The target is a bacterial 4-phosphopantetheinyl transferase family protein, or possibly one domain of it: MIGNDIVDLSLAAQDSNWKRPRFLDKVFTTHEQTIISSSVDQHQMVWLLWSMKEAAYKAYVREYKYTFFNPKRLECQLGLNNEGVVNVDEKRYITKSILTSEYIHSIAMKFETPCSEIQLFKLSNCNLSATIRMKIKSYAALKYSKNVGVFEIIKSTLGFPDVYLNNKQIFKALSITHHGDYGAFAIY

The starting design is a 66-residue minibinder: NAENEALIAAIFTNILQEEPGALRLARKLVEELKRRQRAAGNTPEGRELLEAIEIAEIYLARKRPR

The predicted pose of the binder on its target:
């Protein structure tokens, strides 16, 4: 199972005030708040931990078909080289992140799989959803040597998408994310 | 309270989709949750609803409003 989340850091700075009262208390554990408060770039750290939680949550919902409203249940541990772990009770997801001055992208996996395709892109002033869906279909078209038009992307009742050919799901998991000027997908 | 749980689940399901229409619906459902919270007042139910509202608004604030 895989999930991903992207954060446009400048848009996050405009649209979200993580310093407002009780934001940190609602979203982050005491340990995570200590990581944030001791960081040189607290803004970047807040959104790194957030993106890890979001990526892991998407993988969790796909795997267990169950939703919950408690971000603190998604407990982050940071490792080396922008790798980490998110624990959801007794469940464990391994994370890998890309940190830049402009965005943060995190992926989360139940079991690391070397065959995952990950694409991250800066989007123009166009329909983000349609553009990302076309990029996914283009990847499927290349992989299966078929026309892009034979593939469909359909969301489950819980909101997670999958790619279909002839009414059959052809990848184990698909995760789509976009924020501000950035989009990404992870698929295997 | 099954009704409240279903409403909260619907809010989060729509937030997860990240589509403009789904986000508009999620915001409408949050307003209904607020009406119920006011009616429940300072009860265990009211405090639970307030917590769900605060979390939902944190998630929605990250999305670009239109």
């Amino acid at each position: 199972m895989i999930g991903n989340d992207i954060v446009d850091l400048s848009l996050a700075a405009q649209d979200s005030n993580w310093k407002r009262p009780r934001f940190l208390d609602k979203v982050f554990t005491t340990h995570e708040q200590t990581i944030i408060s001791s960081s040189v770039d607290q803004h970047q750290m807040v959104w790194l931990l957030w993106s890890m939680k979001e990526a892991a949550y998407k993988a969790y919902v796909r795997e267990y078909k169950y939703t919950f409203f408690n971000p603190k249940r998604l407990e982050c541990q940071l490792g080396l080289n922008n790798e980490g772990v998110v624990n959801v009770d007794e469940k464990r997801y391994i994370t890998k992140s890309i940190l830049t001055s402009e965005y943060i992208h995190s992926i989360a996996m139940k079991f690391e799989t070397p065959c995952s395709e990950i694409q991250l892109f800066k989007l123009s002033n166009c329909n983000l959803s349609a553009t990302i869906r076309m990029k996914i279909k283009s990847y499927a078209a290349l992989k299966y040597s078929k026309n892009v038009g034979v593939f469909e992307i359909i969301k489950s009742t819980l909101g997670f998408p999958d790619v279909y050919l002839n009414n059959k799901q052809i990848f184990k998991a698909l995760s789509i994310t976009h924020h501000g000027d950035y989009g990404a997908f992870a698929i295997y | 309270n099954a009704e409240n749980e279903a409403l909260i689940a619907a809010i989060f399901t729509n937030i997860l989709q990240e589509e403009p229409g789904a986000l508009r619906l999620a915001r409408k459902l949050v307003e209904e949750l607020k009406r119920r919270q006011r009616a429940a007042g300072n009860t265990p139910e009211g405090r639970e609803l307030l917590e769900a509202i605060e979390i939902a608004e944190i998630y929605l604030a990250r999305k670009r409003p239109r």

The site combines aromatic target residues, including Phe23, Trp47, Trp50 and Phe69, with charged ones such as Asp5, Lys26, Glu54, Lys58 and Lys155. The binder meets it with helix 1, the following loop and helix 3. Every structure and binding outcome here is computed, and none is measured. Each variant adds one mutation to the baseline, the best design so far.

## Lysine at 54

Benchmarked against the baseline, the variant with lysine in place of binder Glu54 ranks lower for predicted binding. The glutamate, on helix 3, forms a salt bridge with target Lys26. The lysine cannot be placed reliably, but repulsion between positive charges is a plausible cause. Glutamate stays.

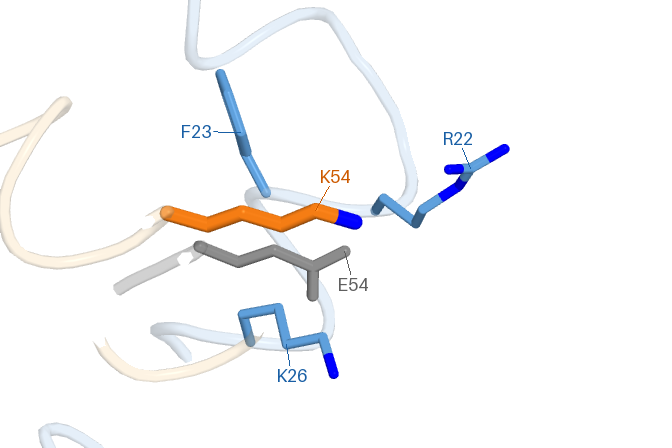
Lysine (orange) in place of binder Glu54 (gray), with target Arg22, Phe23 and Lys26 (blue). These views use one predicted model apiece and draw its polar contacts as dashes; some don't hold up in repeat predictions, and the text doesn't count them.

## Arginine at 8

The variant with arginine in place of Ile8 is expected to bind about as well as the baseline. Both side chains reach from helix 1 to target Phe69, so arginine's hydrocarbon stem may stand in for isoleucine. The baseline keeps Ile8.

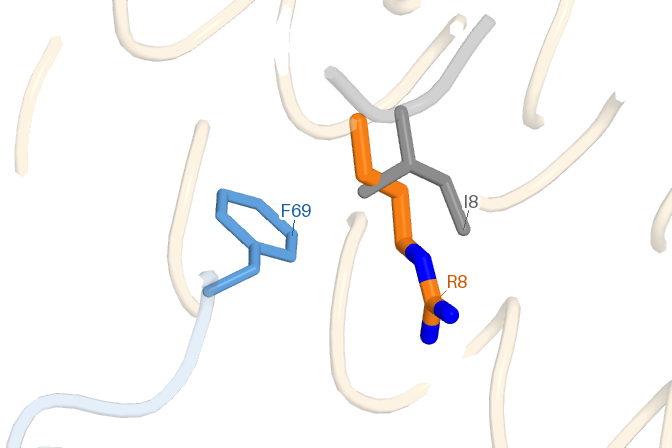
Arginine in place of Ile8, with target Phe69.

## Histidine at 62

With histidine in place of Arg62, the complex is predicted to strengthen greatly. The arginine, on helix 3, forms a salt bridge with target Asp5 and a hydrogen bond to the backbone of target Ile6. Histidine gives these up and adds packing against target Val7 and His179, while keeping the contacts with Trp47 and Trp50 and the backbone hydrogen bond to His179. A compact ring seems to suit this aromatic pocket better than a long, charged chain. This variant becomes the baseline.

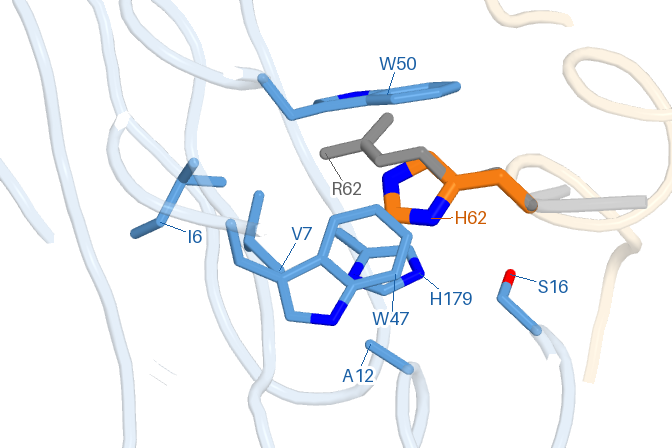
Histidine in place of Arg62, with target Val7, Trp47, Trp50 and His179.

## Glycine at 59

Predicted affinity with glycine in place of Tyr59 stands far below that of the baseline. The tyrosine, on helix 3, lies against target Trp50, Glu54 and Pro71 and hydrogen-bonds to that glutamate. Glycine's position is uncertain, but it has no side chain to make these contacts and tends to destabilize helices. The mutation is dropped.

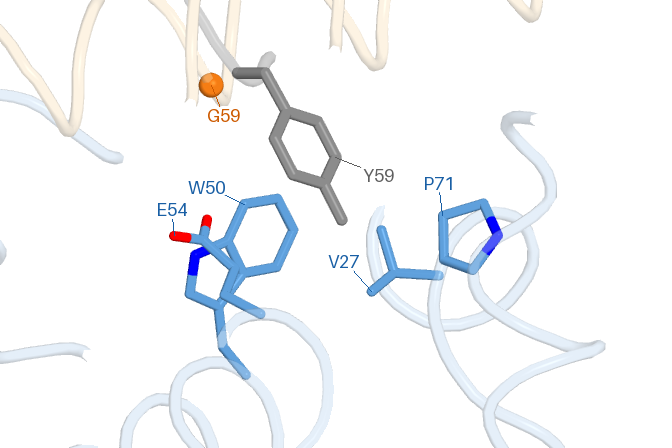
Glycine in place of Tyr59, with target Val27, Trp50, Glu54 and Pro71.

## Phenylalanine at 15

The variant with phenylalanine in place of Ile15 looks, as modelled, like neither a better nor a worse binder than the baseline. The isoleucine, on helix 1, has no consistent target contact, whereas the ring reaches target Phe69. An added contact need not bring a gain, and Ile15 stays.

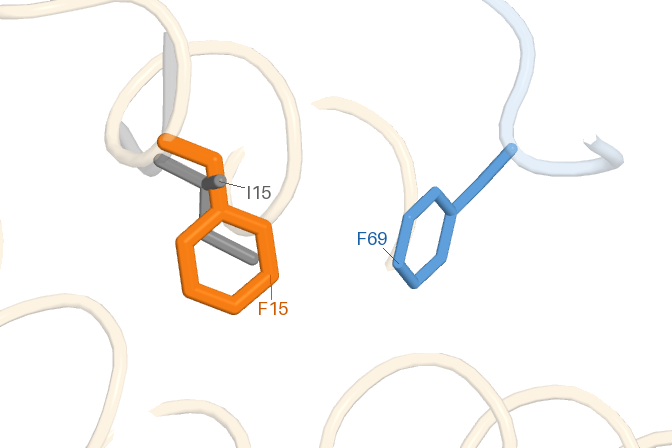
Phenylalanine in place of Ile15, with target Phe69.

## Tryptophan at 52

Compared with the baseline, the variant with tryptophan in place of Ala52 ranks far lower for predicted binding. The alanine, on helix 3, only grazes target Phe69. Tryptophan packs against it, but binder Thr13 loses target Leu158 and binder Leu16 loses target Lys58. The bulky ring may shift the binder enough to disturb helix 1. Alanine is retained.

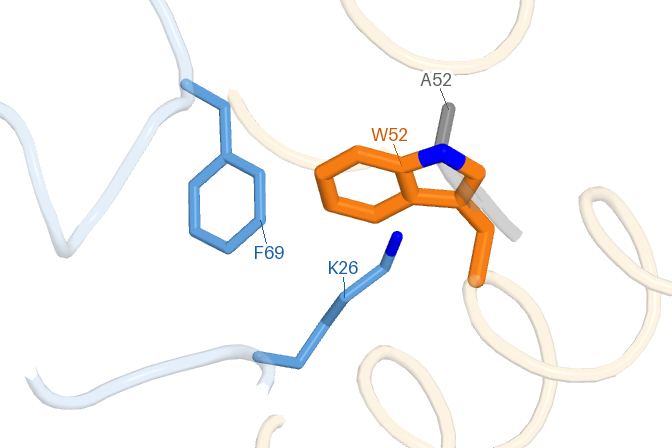
Tryptophan in place of Ala52, with target Lys26 and Phe69.

## Methionine at 9

The variant with methionine in place of Ala9 should, by prediction, bind about as tightly as the baseline. Either residue at this helix 1 position merely brushes target Thr67. Binder Ala52 settles against target Phe69 without evident benefit, and the mutation is not kept.

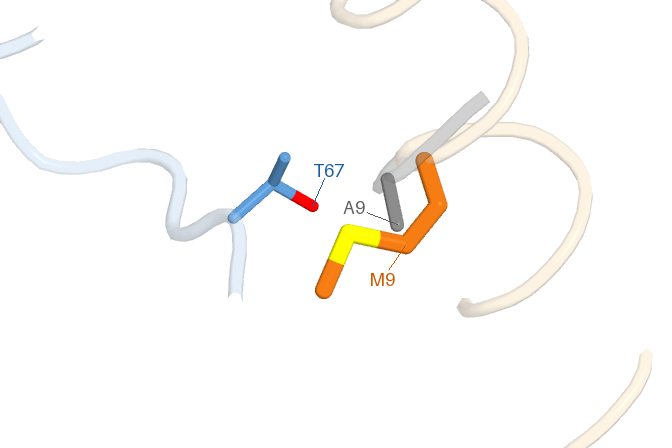
Methionine in place of Ala9, with target Thr67.

## Tyrosine at 48

With tyrosine in place of Glu48, the modelled complex strengthens. The glutamate, on helix 3, has no lasting partner on the target. Tyrosine rests against target Phe69, and binder Ala52 now does too. Covering this hydrophobic side chain with a second ring probably accounts for the gain. Tyr48 joins His62 in the baseline.

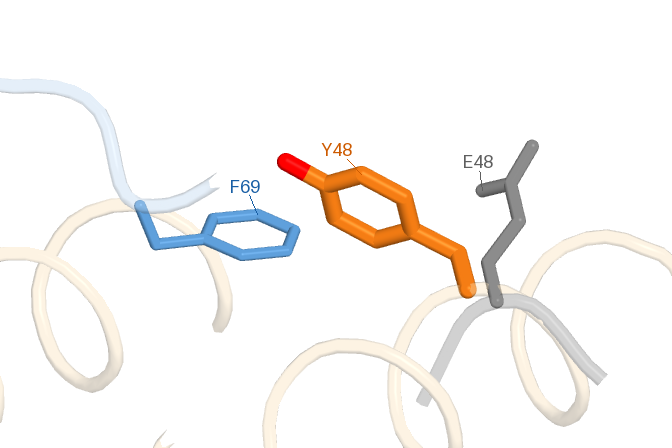
Tyrosine in place of Glu48, with target Phe69.

## Leucine at 61

Computed affinity with leucine in place of Ala61 stands roughly level with that of the baseline. The alanine, on helix 3, skims target Asp15 and Ser16, while leucine makes fuller contact with Asp15. A nonpolar chain presumably gains little against a charged residue. Ala61 remains.

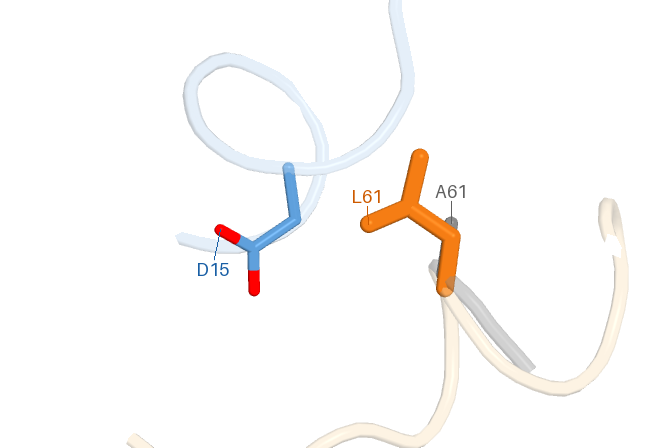
Leucine in place of Ala61, with target Asp15.

## Isoleucine at 52

The variant with isoleucine in place of Ala52 looks like a worse binder than the baseline in the prediction. Although larger, isoleucine makes less contact with target Phe69 than alanine now does. Binder Tyr48 also loses that ring, and binder Glu51 no longer packs against target Lys26. Together with the tryptophan result, this suggests that position 52 has little spare room. Alanine stays.

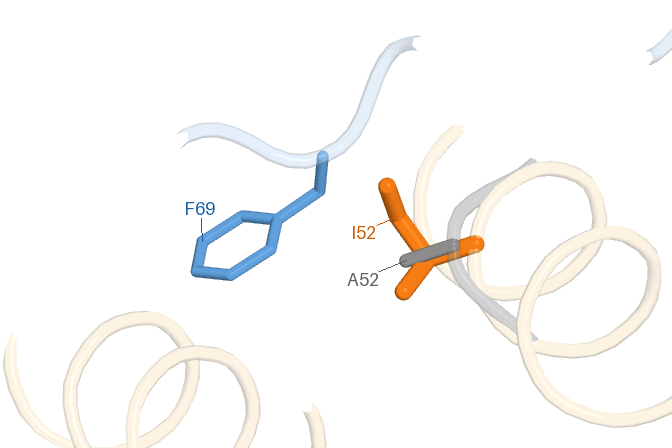
Isoleucine in place of Ala52, with target Phe69.

## Aspartate at 19

Set against the baseline, the variant with aspartate in place of Glu19 ranks about equally for predicted binding. This loop glutamate hydrogen-bonds to target Ser129 and forms salt bridges with target Arg133 and Lys155. The shorter aspartate keeps only the Lys155 bridge, suggesting that the other links add little. The baseline is unchanged.

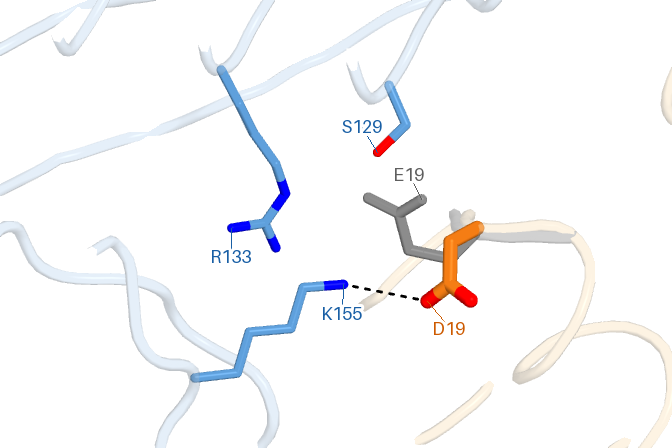
Aspartate in place of Glu19, with target Ser129, Arg133 and Lys155.

## Aspartate at 58

The variant with aspartate in place of binder Ile58 is expected to bind far less tightly than the baseline. The isoleucine, on helix 3, nestles among target Phe23, Lys26, Val27 and Trp50. Aspartate keeps only Phe23 of these and gains a salt bridge with target Arg20. Binder Leu16, Gln17 and Glu51 also lose contacts. The new ion pair apparently cannot repay the cost of bringing a charge to a hydrophobic patch. Isoleucine is kept.

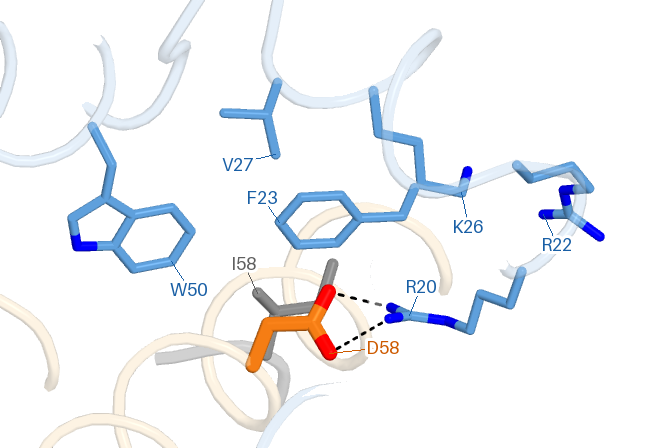
Aspartate in place of binder Ile58, with target Arg20, Phe23, Lys26, Val27 and Trp50.

## Arginine at 62

With arginine in place of His62, the complex is predicted to weaken. This reversal restores the bonds to target Asp5 and Ile6, and binder Ile55 gains contact with target Lys26. It sacrifices histidine's packing against target Val7 and His179, along with a hydrogen bond to target Ser16 seen in this baseline. Again the fit of the ring seems to outweigh a salt bridge, and His62 stays.

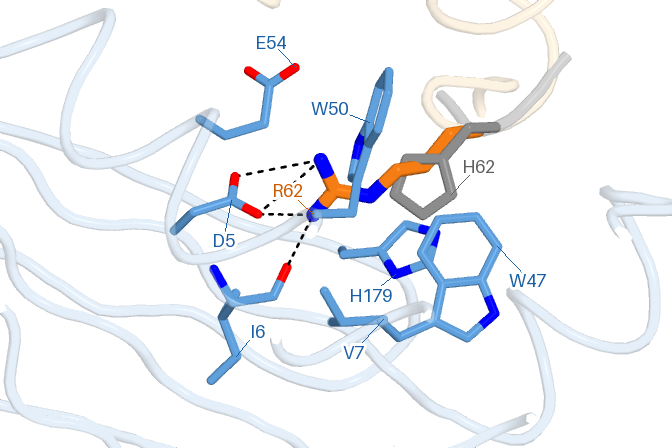
Arginine in place of His62, with target Asp5, Ile6, Val7, Trp47, Trp50 and His179.

## Arginine at 55

Predicted affinity with arginine in place of Ile55 falls far below that of the baseline. The isoleucine, on helix 3, sits against target Phe69 and Pro71. Arginine keeps both, touches target Asn70 and hydrogen-bonds to the backbone of target Lys26. However, binder Leu16 loses target Val61, binder Tyr48 loses Phe69, and binder Tyr59 loses its hydrogen bond to target Glu54. Accommodating the long, charged chain appears to disrupt the wider interface, and the mutation is dropped.

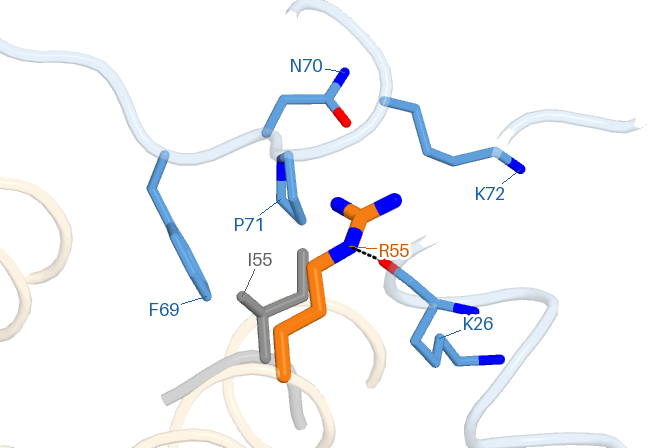
Arginine in place of Ile55, with target Lys26, Phe69, Asn70 and Pro71.

## Aspartate at 54

The variant with aspartate in place of binder Glu54 looks, as modelled, much like the baseline in binding. Both acids lie against target Lys26 and form salt bridges with it and target Arg22. Given the earlier lysine result, charge seems to matter here more than length. Glutamate remains.

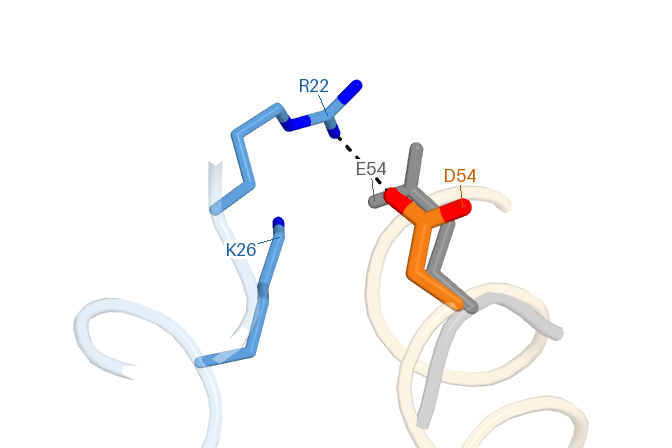
Aspartate in place of binder Glu54, with target Arg22 and Lys26.

## Phenylalanine at 48

Benchmarked against the baseline, the variant with phenylalanine in place of Tyr48 ranks about equally for predicted binding. Either ring rests on target Phe69, which suggests that the hydroxyl is dispensable. The baseline keeps tyrosine.

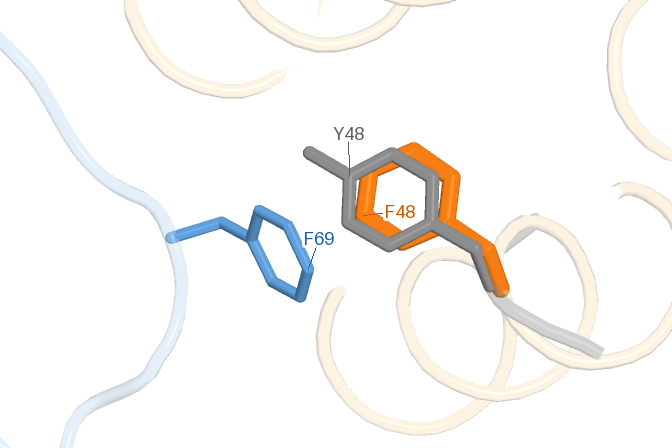
Phenylalanine in place of Tyr48, with target Phe69.

## Lysine at 59

The variant with lysine in place of Tyr59 is expected to bind more tightly than the baseline. Lysine trades tyrosine's packing and hydrogen bond for a salt bridge with target Glu54. Elsewhere, binder Leu16 gains target Phe160, binder Ile55 replaces Glu51 in packing against target Lys26, and binder Gln17 loses target Lys155. Tyrosine and lysine both engage the target glutamate, as a glycine cannot, and the charged pairing may be the more favorable. Lys59 is carried forward.

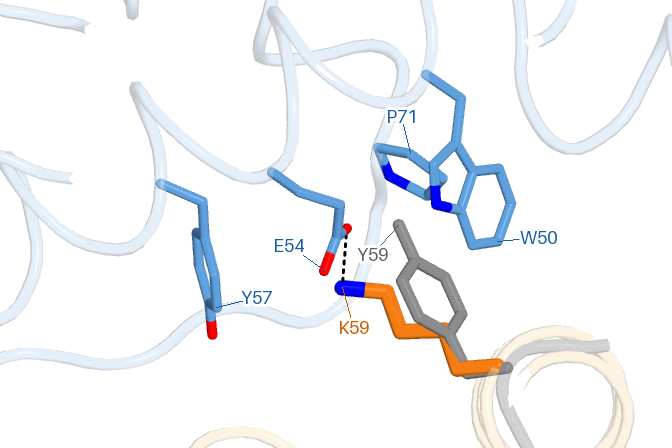
Lysine in place of Tyr59, with target Trp50, Glu54, Tyr57 and Pro71.

## What the target wants

The best design carries Tyr48, Lys59 and His62, and ranks far above the start for predicted binding: NAENEALIAAIFTNILQEEPGALRLARKLVEELKRRQRAAGNTPEGRYLLEAIEIAEIKLAHKRPR

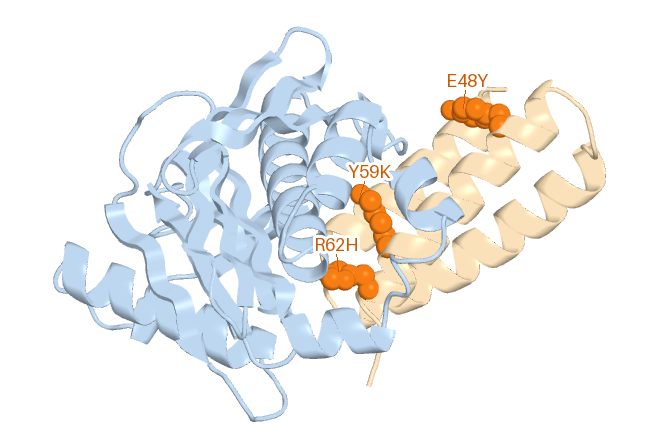
The final complex, with the target pale blue, the binder pale orange, and binder Tyr48, Lys59 and His62 as orange spheres.

The mutations that shift predicted binding all lie on binder helix 3. The predictions favor histidine at 62 for the pocket around target Trp47, Trp50 and His179, and an aromatic ring at 48 against target Phe69. They favor hydrophobic isoleucines at 55 and 58 and a small residue at 52. They also reward complementary charges: an acid at 54 facing target Lys26, and lysine at 59 facing target Glu54.

Binder Phe12, Thr13 and Leu16 through Glu19 supply further contacts, although the mutations tried at 8, 9, 15 and 19, like that at 61, make little predicted difference. The predictions disfavor bulk at 52, lysine at 54, arginine at 55 or 62, aspartate at 58 and glycine at 59.